Biochemist: The target is the biotin carboxyl carrier protein of acetyl-CoA carboxylase from Secundilactobacillus, possibly just one domain of it.

Target sequence: METSEMQAIMQLMAENGISKLKYQQKDETLELTRESTTPEVQPVANTSVQPAQANTAASTAQTINAKFVGTFYTSGNPDDDPFVKVGDTVKAGQTVAVIEAMKMMNNVVAPQDGRITKVLAANEDLVEFDQPLFEFESL

Starting minibinder: SYRVRRLIRELERIIRELKRAPRGRRLVYLLKAMIAYKKLKEEYIEEVYRAGPRAQSREMREYFRETKRLKREIDREANQ

Predicted structure:
């Protein structure tokens, strides 16, 4: 990477209030406060690729849907771990995500006891009303 | 609204530049695309709440789909 490109990136980050950017070109982990370019891989401790899946299976699977249009967040703060991940058991009323709209934070909660089977929205992504955000199965 | 439409066109232009960018400049265009995406997302959300019931229009649903599509294109370019 050329020095001139690095300087341009740092200037854009400063002008737009971006505090950190770490770009991946291979299987390296990217840790940004905001969604950025990541070539397939999340944290190194979890090296598996998480492809998008078509959900055609009919089962006891249920979804947790967005009640607001806004920005979807998987954690309460940029530096925190996600509220939940695939495989986690959740209880009724447990916060699983936040939707931010017009400077207001709205909790997304599990409607009943269950296990998270899929995360259907990406952190910092735009979501619309009634959009499925999680799949879960009743316990 | 014309503001959401303008931001969609701006992001499309930046993505075209990203696809043509030489290797030494791809990160700059990726960052520009993400910044433009953030602005588009914010304007779309504001328009939804300003419009109230009218936010269910065919136009607003189309803008939502286009915004999501453009984000997927950015992610595809980031994975090259």
């Amino acid at each position: 990477m050329e020095t001139s490109e690095m300087q341009a990136i740092m200037q854009l980050m400063a002008e737009n209030g971006i505090s950190k950017l770490k770009y991946q070109q291979k299987d390296e982990t990217l840790e940004l406060t905001r969604e950025s370019t990541t070539p397939e891989v999340q944290p190194v401790a979890n090296t598996s690729v998480q492809p998008a899946q078509a959900n055609t299976a009919a089962s006891t699977a249920q979804t947790i849907n967005a009640k607001f249009v806004g920005t979807f967040y998987t954690s309460g703060n940029p530096d925190d771990d996600p509220f939940v991940k695939v495989g986690d058991t959740v209880k009724a009323g447990q916060t699983v995500a936040v939707i931010e709209a017009m400077k207001m934070m709205n909790n997304v909660v599990a409607p009943q006891d269950g296990r998270i089977t899929k995360v259907l929205a990406a952190n910092e992504d735009l979501v619309e009303f009634d959009q499925p955000l999680f799949e879960f199965e009743s316990l | 609204s014309y503001r959401v439409r303008r931001l969609i066109r701006e992001l499309e232009r930046i993505i075209r530049e990203l696809k043509r960018a030489p290797r030494g400049r791809r990160l700059v265009y990726l960052l520009k695309a993400m910044i433009a995406y953030k602005k588009l997302k914010e304007e779309y959300i504001e328009e939804v709440y300003r419009a109230g019931p009218r936010a269910q229009s065919r136009e607003m649903r189309e803008y939502f789909r286009e915004t999501k599509r453009l984000k997927r294109e950015i992610d595809r370019e980031a994975n090259q």

Structural biologist: All structures and binding effects here are predicted, not measured.

Biochemist: How does the binder fare with Y49R/A78L?

Structural biologist: It ranks far worse than the start. On binder helix 2, Y49 hydrogen-bonds to the target's V69 backbone and rests against V69, A101 and M102, whereas arginine only grazes M102. Binder position 78 makes little contact either way, so losing the tyrosine is the likelier cause.

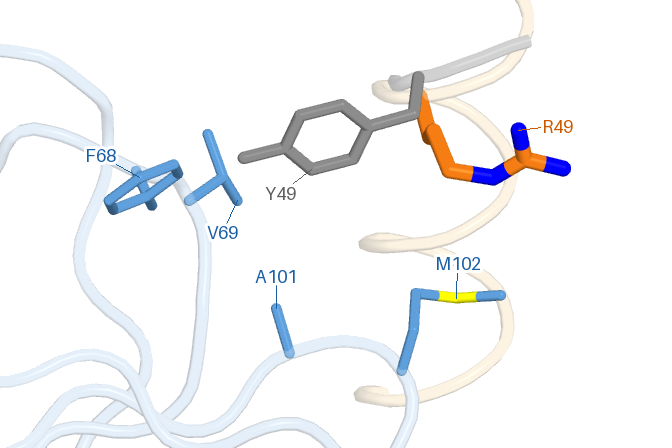
Y49R, with the old side chain gray, the new one orange, and target residues F68, V69, A101 and M102 blue. The close-ups each come from a single predicted structure, whose polar contacts are dashed; the discussion ignores those that don't recur across predictions.

Biochemist: What about K32Y/F64R?

Structural biologist: Predicted affinity falls sharply. F64, on binder helix 3, covers target L126, V127 and E128. Arginine forms a salt bridge with E128 but leaves the hydrophobic pair, and binder K68 loses its bridge to target D125. That trade probably matters more than binder Y32, which only brushes target L12.

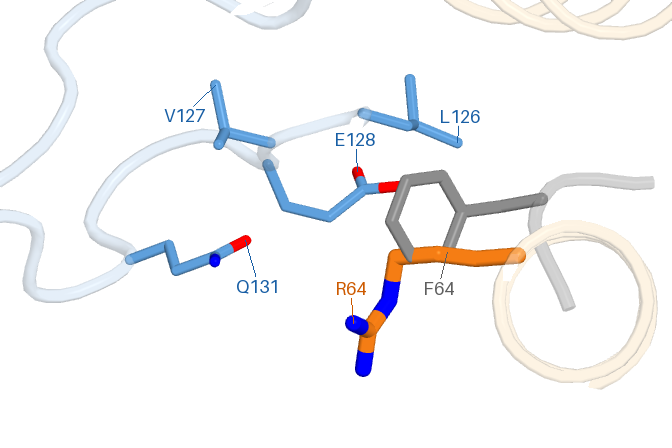
F64R beside target L126, V127, E128 and Q131.

Biochemist: And L30N/M34G?

Structural biologist: The pair is predicted to be harmless but no improvement, so the start remains the incumbent. Binder L30 leans on target Y23, which asparagine scarcely reaches, and binder M34 has no stable contact to lose. Both helix 2 side chains appear dispensable here.

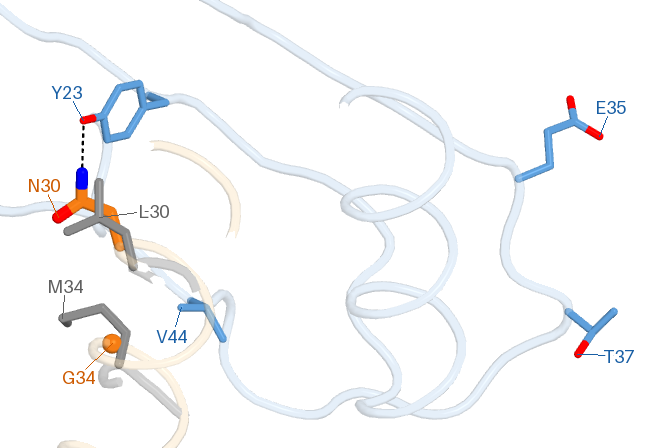
L30N/M34G with target Y23, E35, T37 and V44.

Biochemist: What does V28Q/Y49K do?

Structural biologist: It underperforms badly in silico. Lysine keeps contact with target M102 but loses V69 and A101, along with the tyrosine's hydrogen bond. Binder Q28 gains a backbone hydrogen bond with target E5, which apparently cannot compensate. A flexible cation again seems a poor substitute for the ring.

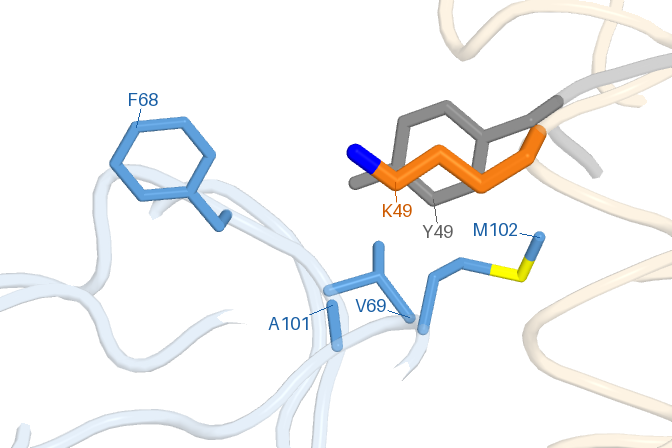
Y49K near target V69, A101 and M102.

Biochemist: How about G24S/V28A?

Structural biologist: This variant ranks better and becomes the incumbent, so both mutations carry forward. The old residues, early in helix 2, only skim the target around E5 and I9, and the new ones make no lasting contact. Elsewhere, binder R23 now meets target Q25, and binder K38 meets target N16. The helix may settle differently, but the local contacts don't explain the gain.

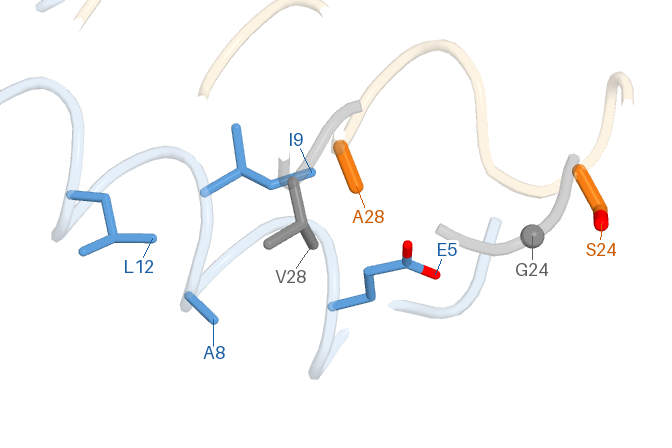
G24S/V28A with target E5, A8, I9 and L12.

Biochemist: What happens with R23Q/F64Y?

Structural biologist: It ranks worse than the new incumbent. Binder Q23 still touches target Q25 and removes a positive charge near target K26. Tyrosine retains the phenylalanine's contacts and adds a hydrogen bond to target Q131. Nothing in those contacts accounts for the decline.

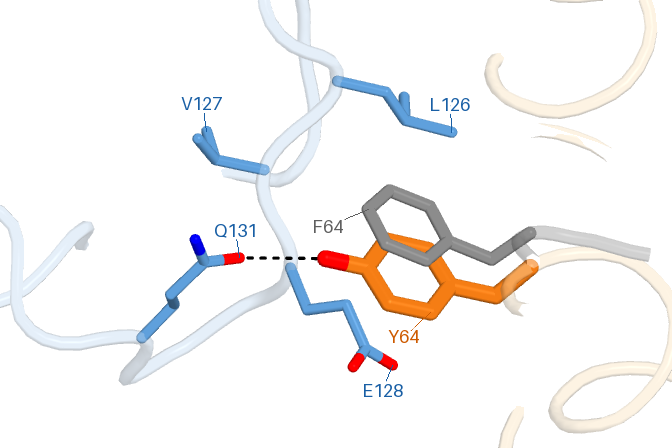
F64Y beside target L126, V127, E128 and Q131.

Biochemist: And E46R/F64Y?

Structural biologist: Predicted affinity falls. Binder position 46, in helix 2, lies against target M102 with either side chain, and the tyrosine again bonds to target Q131. Suspicion falls on the shared F64Y, though neither variant isolates it. An extra hydrogen bond need not pay, since its partners must first shed water.

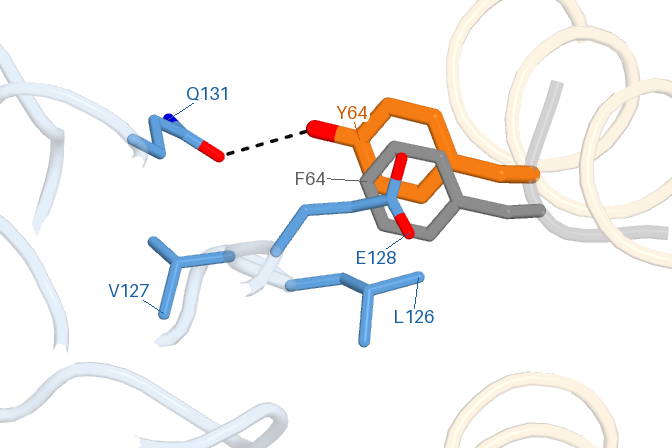
F64Y with target L126 through E128 and Q131.

Biochemist: How does K41E/V48M compare?

Structural biologist: It is predicted to be very harmful. In helix 2, binder K41 donates a hydrogen bond to the target's E124 backbone. Glutamate bonds to target T71 instead, and its negative charge plausibly sits badly near the acidic E124 and D125. Binder M48 keeps the valine's contact with target V69, though its extra length could contribute.

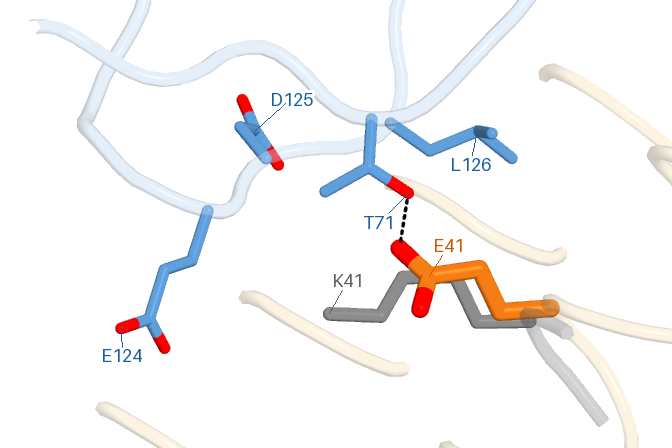
K41E among target T71, E124, D125 and L126.

Biochemist: What about K41R/T67R?

Structural biologist: It ranks far worse, and the binder can no longer be placed reliably. In the incumbent, K41 and helix 3's T67 both touch target L126. Two bulky arginines might crowd that spot, but without a dependable structure this is conjecture.

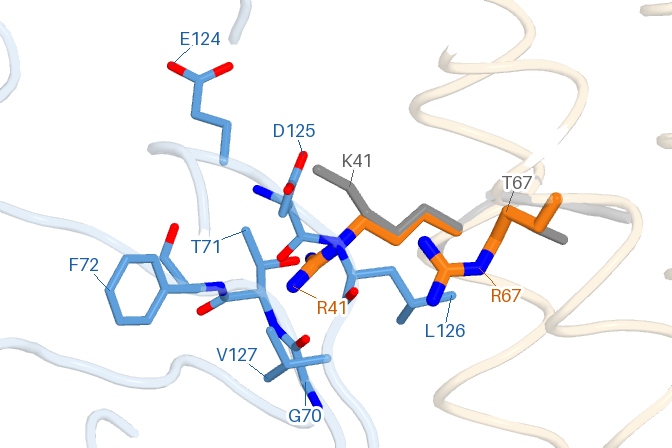
K41R/T67R laid onto the earlier design's pose, with target T71, E124, D125 and L126.

Biochemist: And K41R/F64V?

Structural biologist: It outperforms the incumbent in silico and replaces it, keeping both mutations. Binder R41 preserves the lysine's contacts with target L126 and the E124 backbone, adding a salt bridge to E124 and a hydrogen bond to T71. Its broad guanidinium group seems suited to reaching both. Valine holds target L126 and E128 but releases V127. Binder Y37 gains a bond to the target's E124 backbone, while binder K68 loses its links to target D125 and L126. Neither mutation can take sole credit, but T67R now looks the likelier problem in the previous variant.

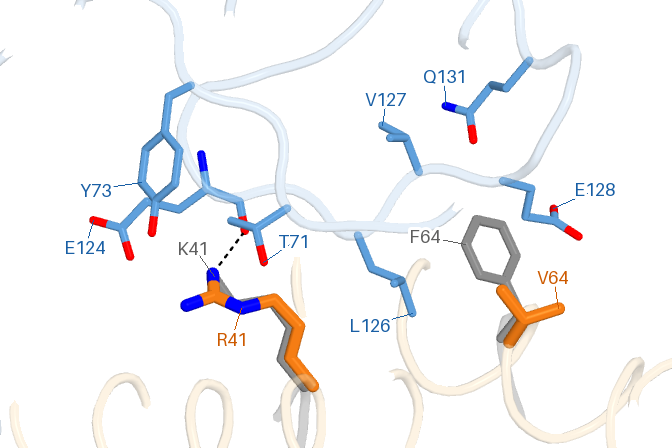
K41R/F64V with target T71, E124, L126, V127 and E128.

Biochemist: What does L31I/Y37F do?

Structural biologist: Predicted affinity falls steeply, with no trustworthy binding arrangement. Both sites lie in helix 2. Binder L31 nestles among target I9, L12, M13 and L21, where a beta-branched side chain may fit poorly. Phenylalanine lacks the hydroxyl with which binder Y37 can bond to the target backbone at E124 and L126. Either change could be responsible.

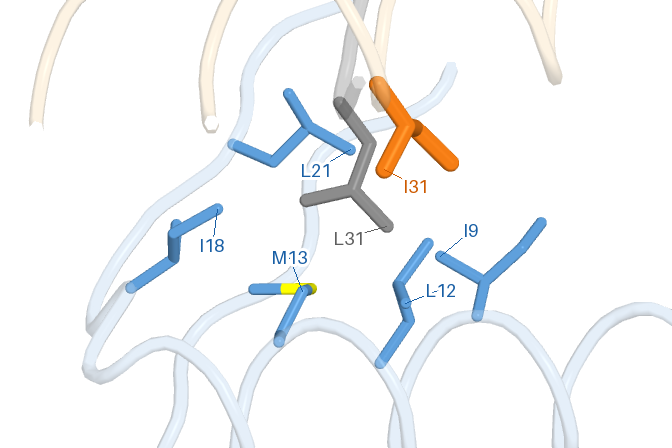
L31I among target I9, L12, M13, I18 and L21.

Biochemist: How about R26Y/R41T?

Structural biologist: That variant underperforms heavily in silico. Threonine hardly reaches target T71 and L126, and the arginine's salt bridge and hydrogen bonds vanish. Earlier in helix 2, binder Y26 stays against target Y23 but loses the hydrogen bond to it. The shortening at 41 probably costs more.

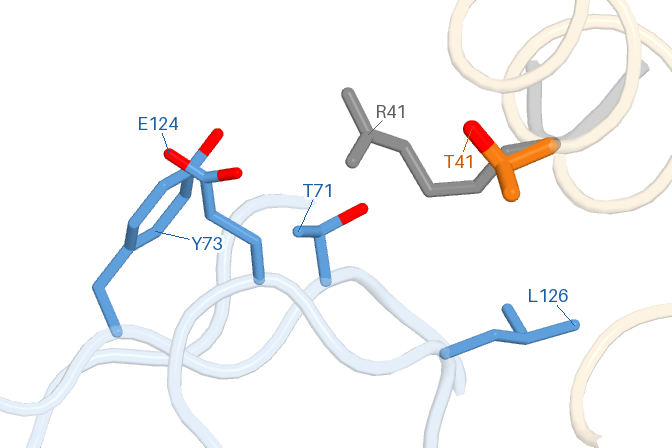
R41T near target T71, Y73, E124 and L126.

Biochemist: What happens with K71E/Q80L?

Structural biologist: It ranks far worse, and its placement becomes uncertain. On helix 3, binder K71 pairs with target D125, lies against E124 and bonds to the N123 backbone, so glutamate would likely be repelled. The binder's terminal Q80 meets target Q24 and Q25 backbone to backbone, making its side chain a less obvious cause.

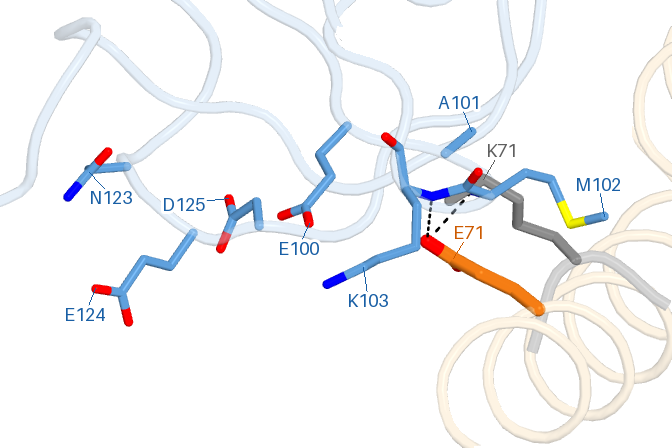
K71E with target N123, E124 and D125.

Biochemist: And Y44L/Y49R?

Structural biologist: The combination is predicted to be strongly harmful. Leucine at 44, in helix 2, still touches target L126, but arginine trades the tyrosine's seat on target V69, A101 and M102 for a salt bridge with E100. The binder shifts, and its Y37 loses its bonds to the target backbone. New charge pairs apparently cannot replace the original fit.

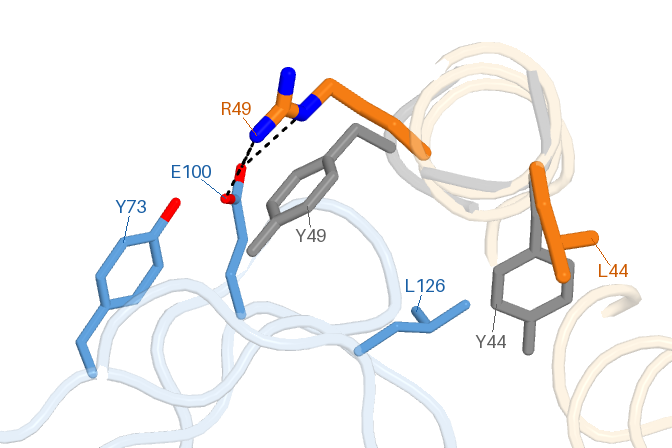
Y44L/Y49R with the old binder laid onto the new pose, showing target Y73, E100 and L126.

Biochemist: How does I35L/R41H fare?

Structural biologist: Predicted affinity falls a long way, and no reliable complex emerges. Histidine is shorter than arginine and mostly neutral, so it probably cannot maintain the network with target T71 and E124. Binder I35, in helix 2, touches target N16, and its replacement may also matter.

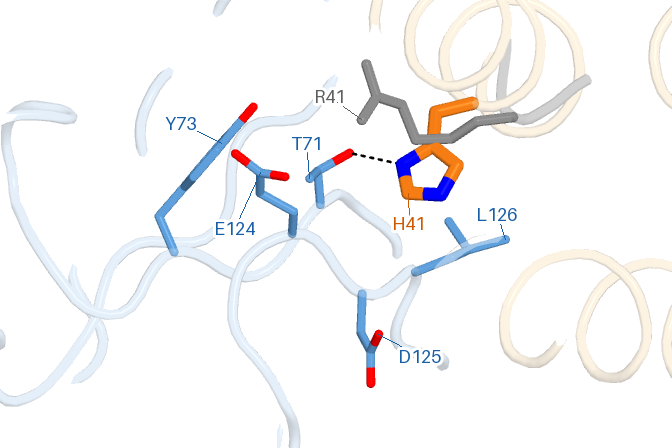
R41H beside target T71, E124, D125 and L126.

Biochemist: What about L30Q/I45R?

Structural biologist: It ranks far worse, with its position on the target unresolved. Binder I45, in helix 2, fits against target G70, A101 and L126, a nonpolar patch likely to resist a long, charged side chain. Binder position 30 tolerates asparagine in an earlier variant, which points toward I45R without proving it.

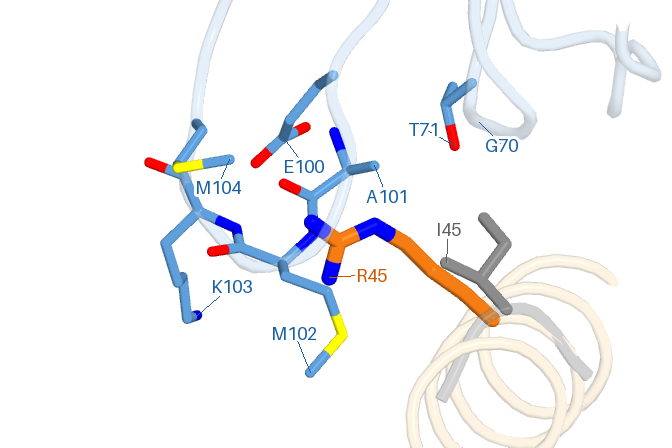
I45R laid onto the earlier design's pose, with target G70, T71, A101 and M102.

Biochemist: Which design ranks best overall?

Structural biologist: The one carrying G24S/V28A/K41R/F64V, which ranks far better than the start and has a confidently predicted interface.

Its sequence: SYRVRRLIRELERIIRELKRAPRSRRLAYLLKAMIAYKKLREEYIEEVYRAGPRAQSREMREYVRETKRLKREIDREANQ

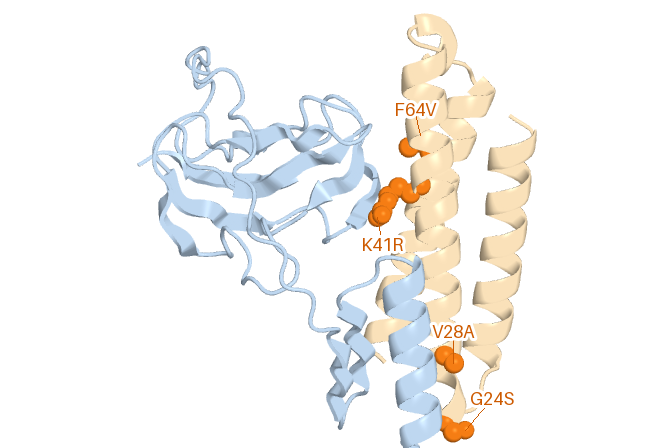
The whole final complex, with the target pale blue, the binder pale orange and side chains that differ from the start as orange spheres.

Biochemist: So what does this target want from a binder?

Structural biologist: The predictions favor close hydrophobic packing bordered by well-placed hydrogen-bond donors, though paired mutations make each preference an inference. Helix 2 carries most of it: leucine at 31 for the pocket around target I9 and M13, isoleucine at 45 against target A101 and L126, and tyrosines at 37 and 49 to bond with the target backbone. On helix 3, position 64 seems to suit a nonpolar valine or phenylalanine over target L126.

The acidic patch at target E124 and D125 favors long cations, with arginine at binder position 41 and lysine at 71. The predictions argue against acidic residues at either site, shorter ones at 41, and tyrosine at 64. They also discourage positive charge at binder positions 45, 49, 64 and 67, where the target offers largely nonpolar surface.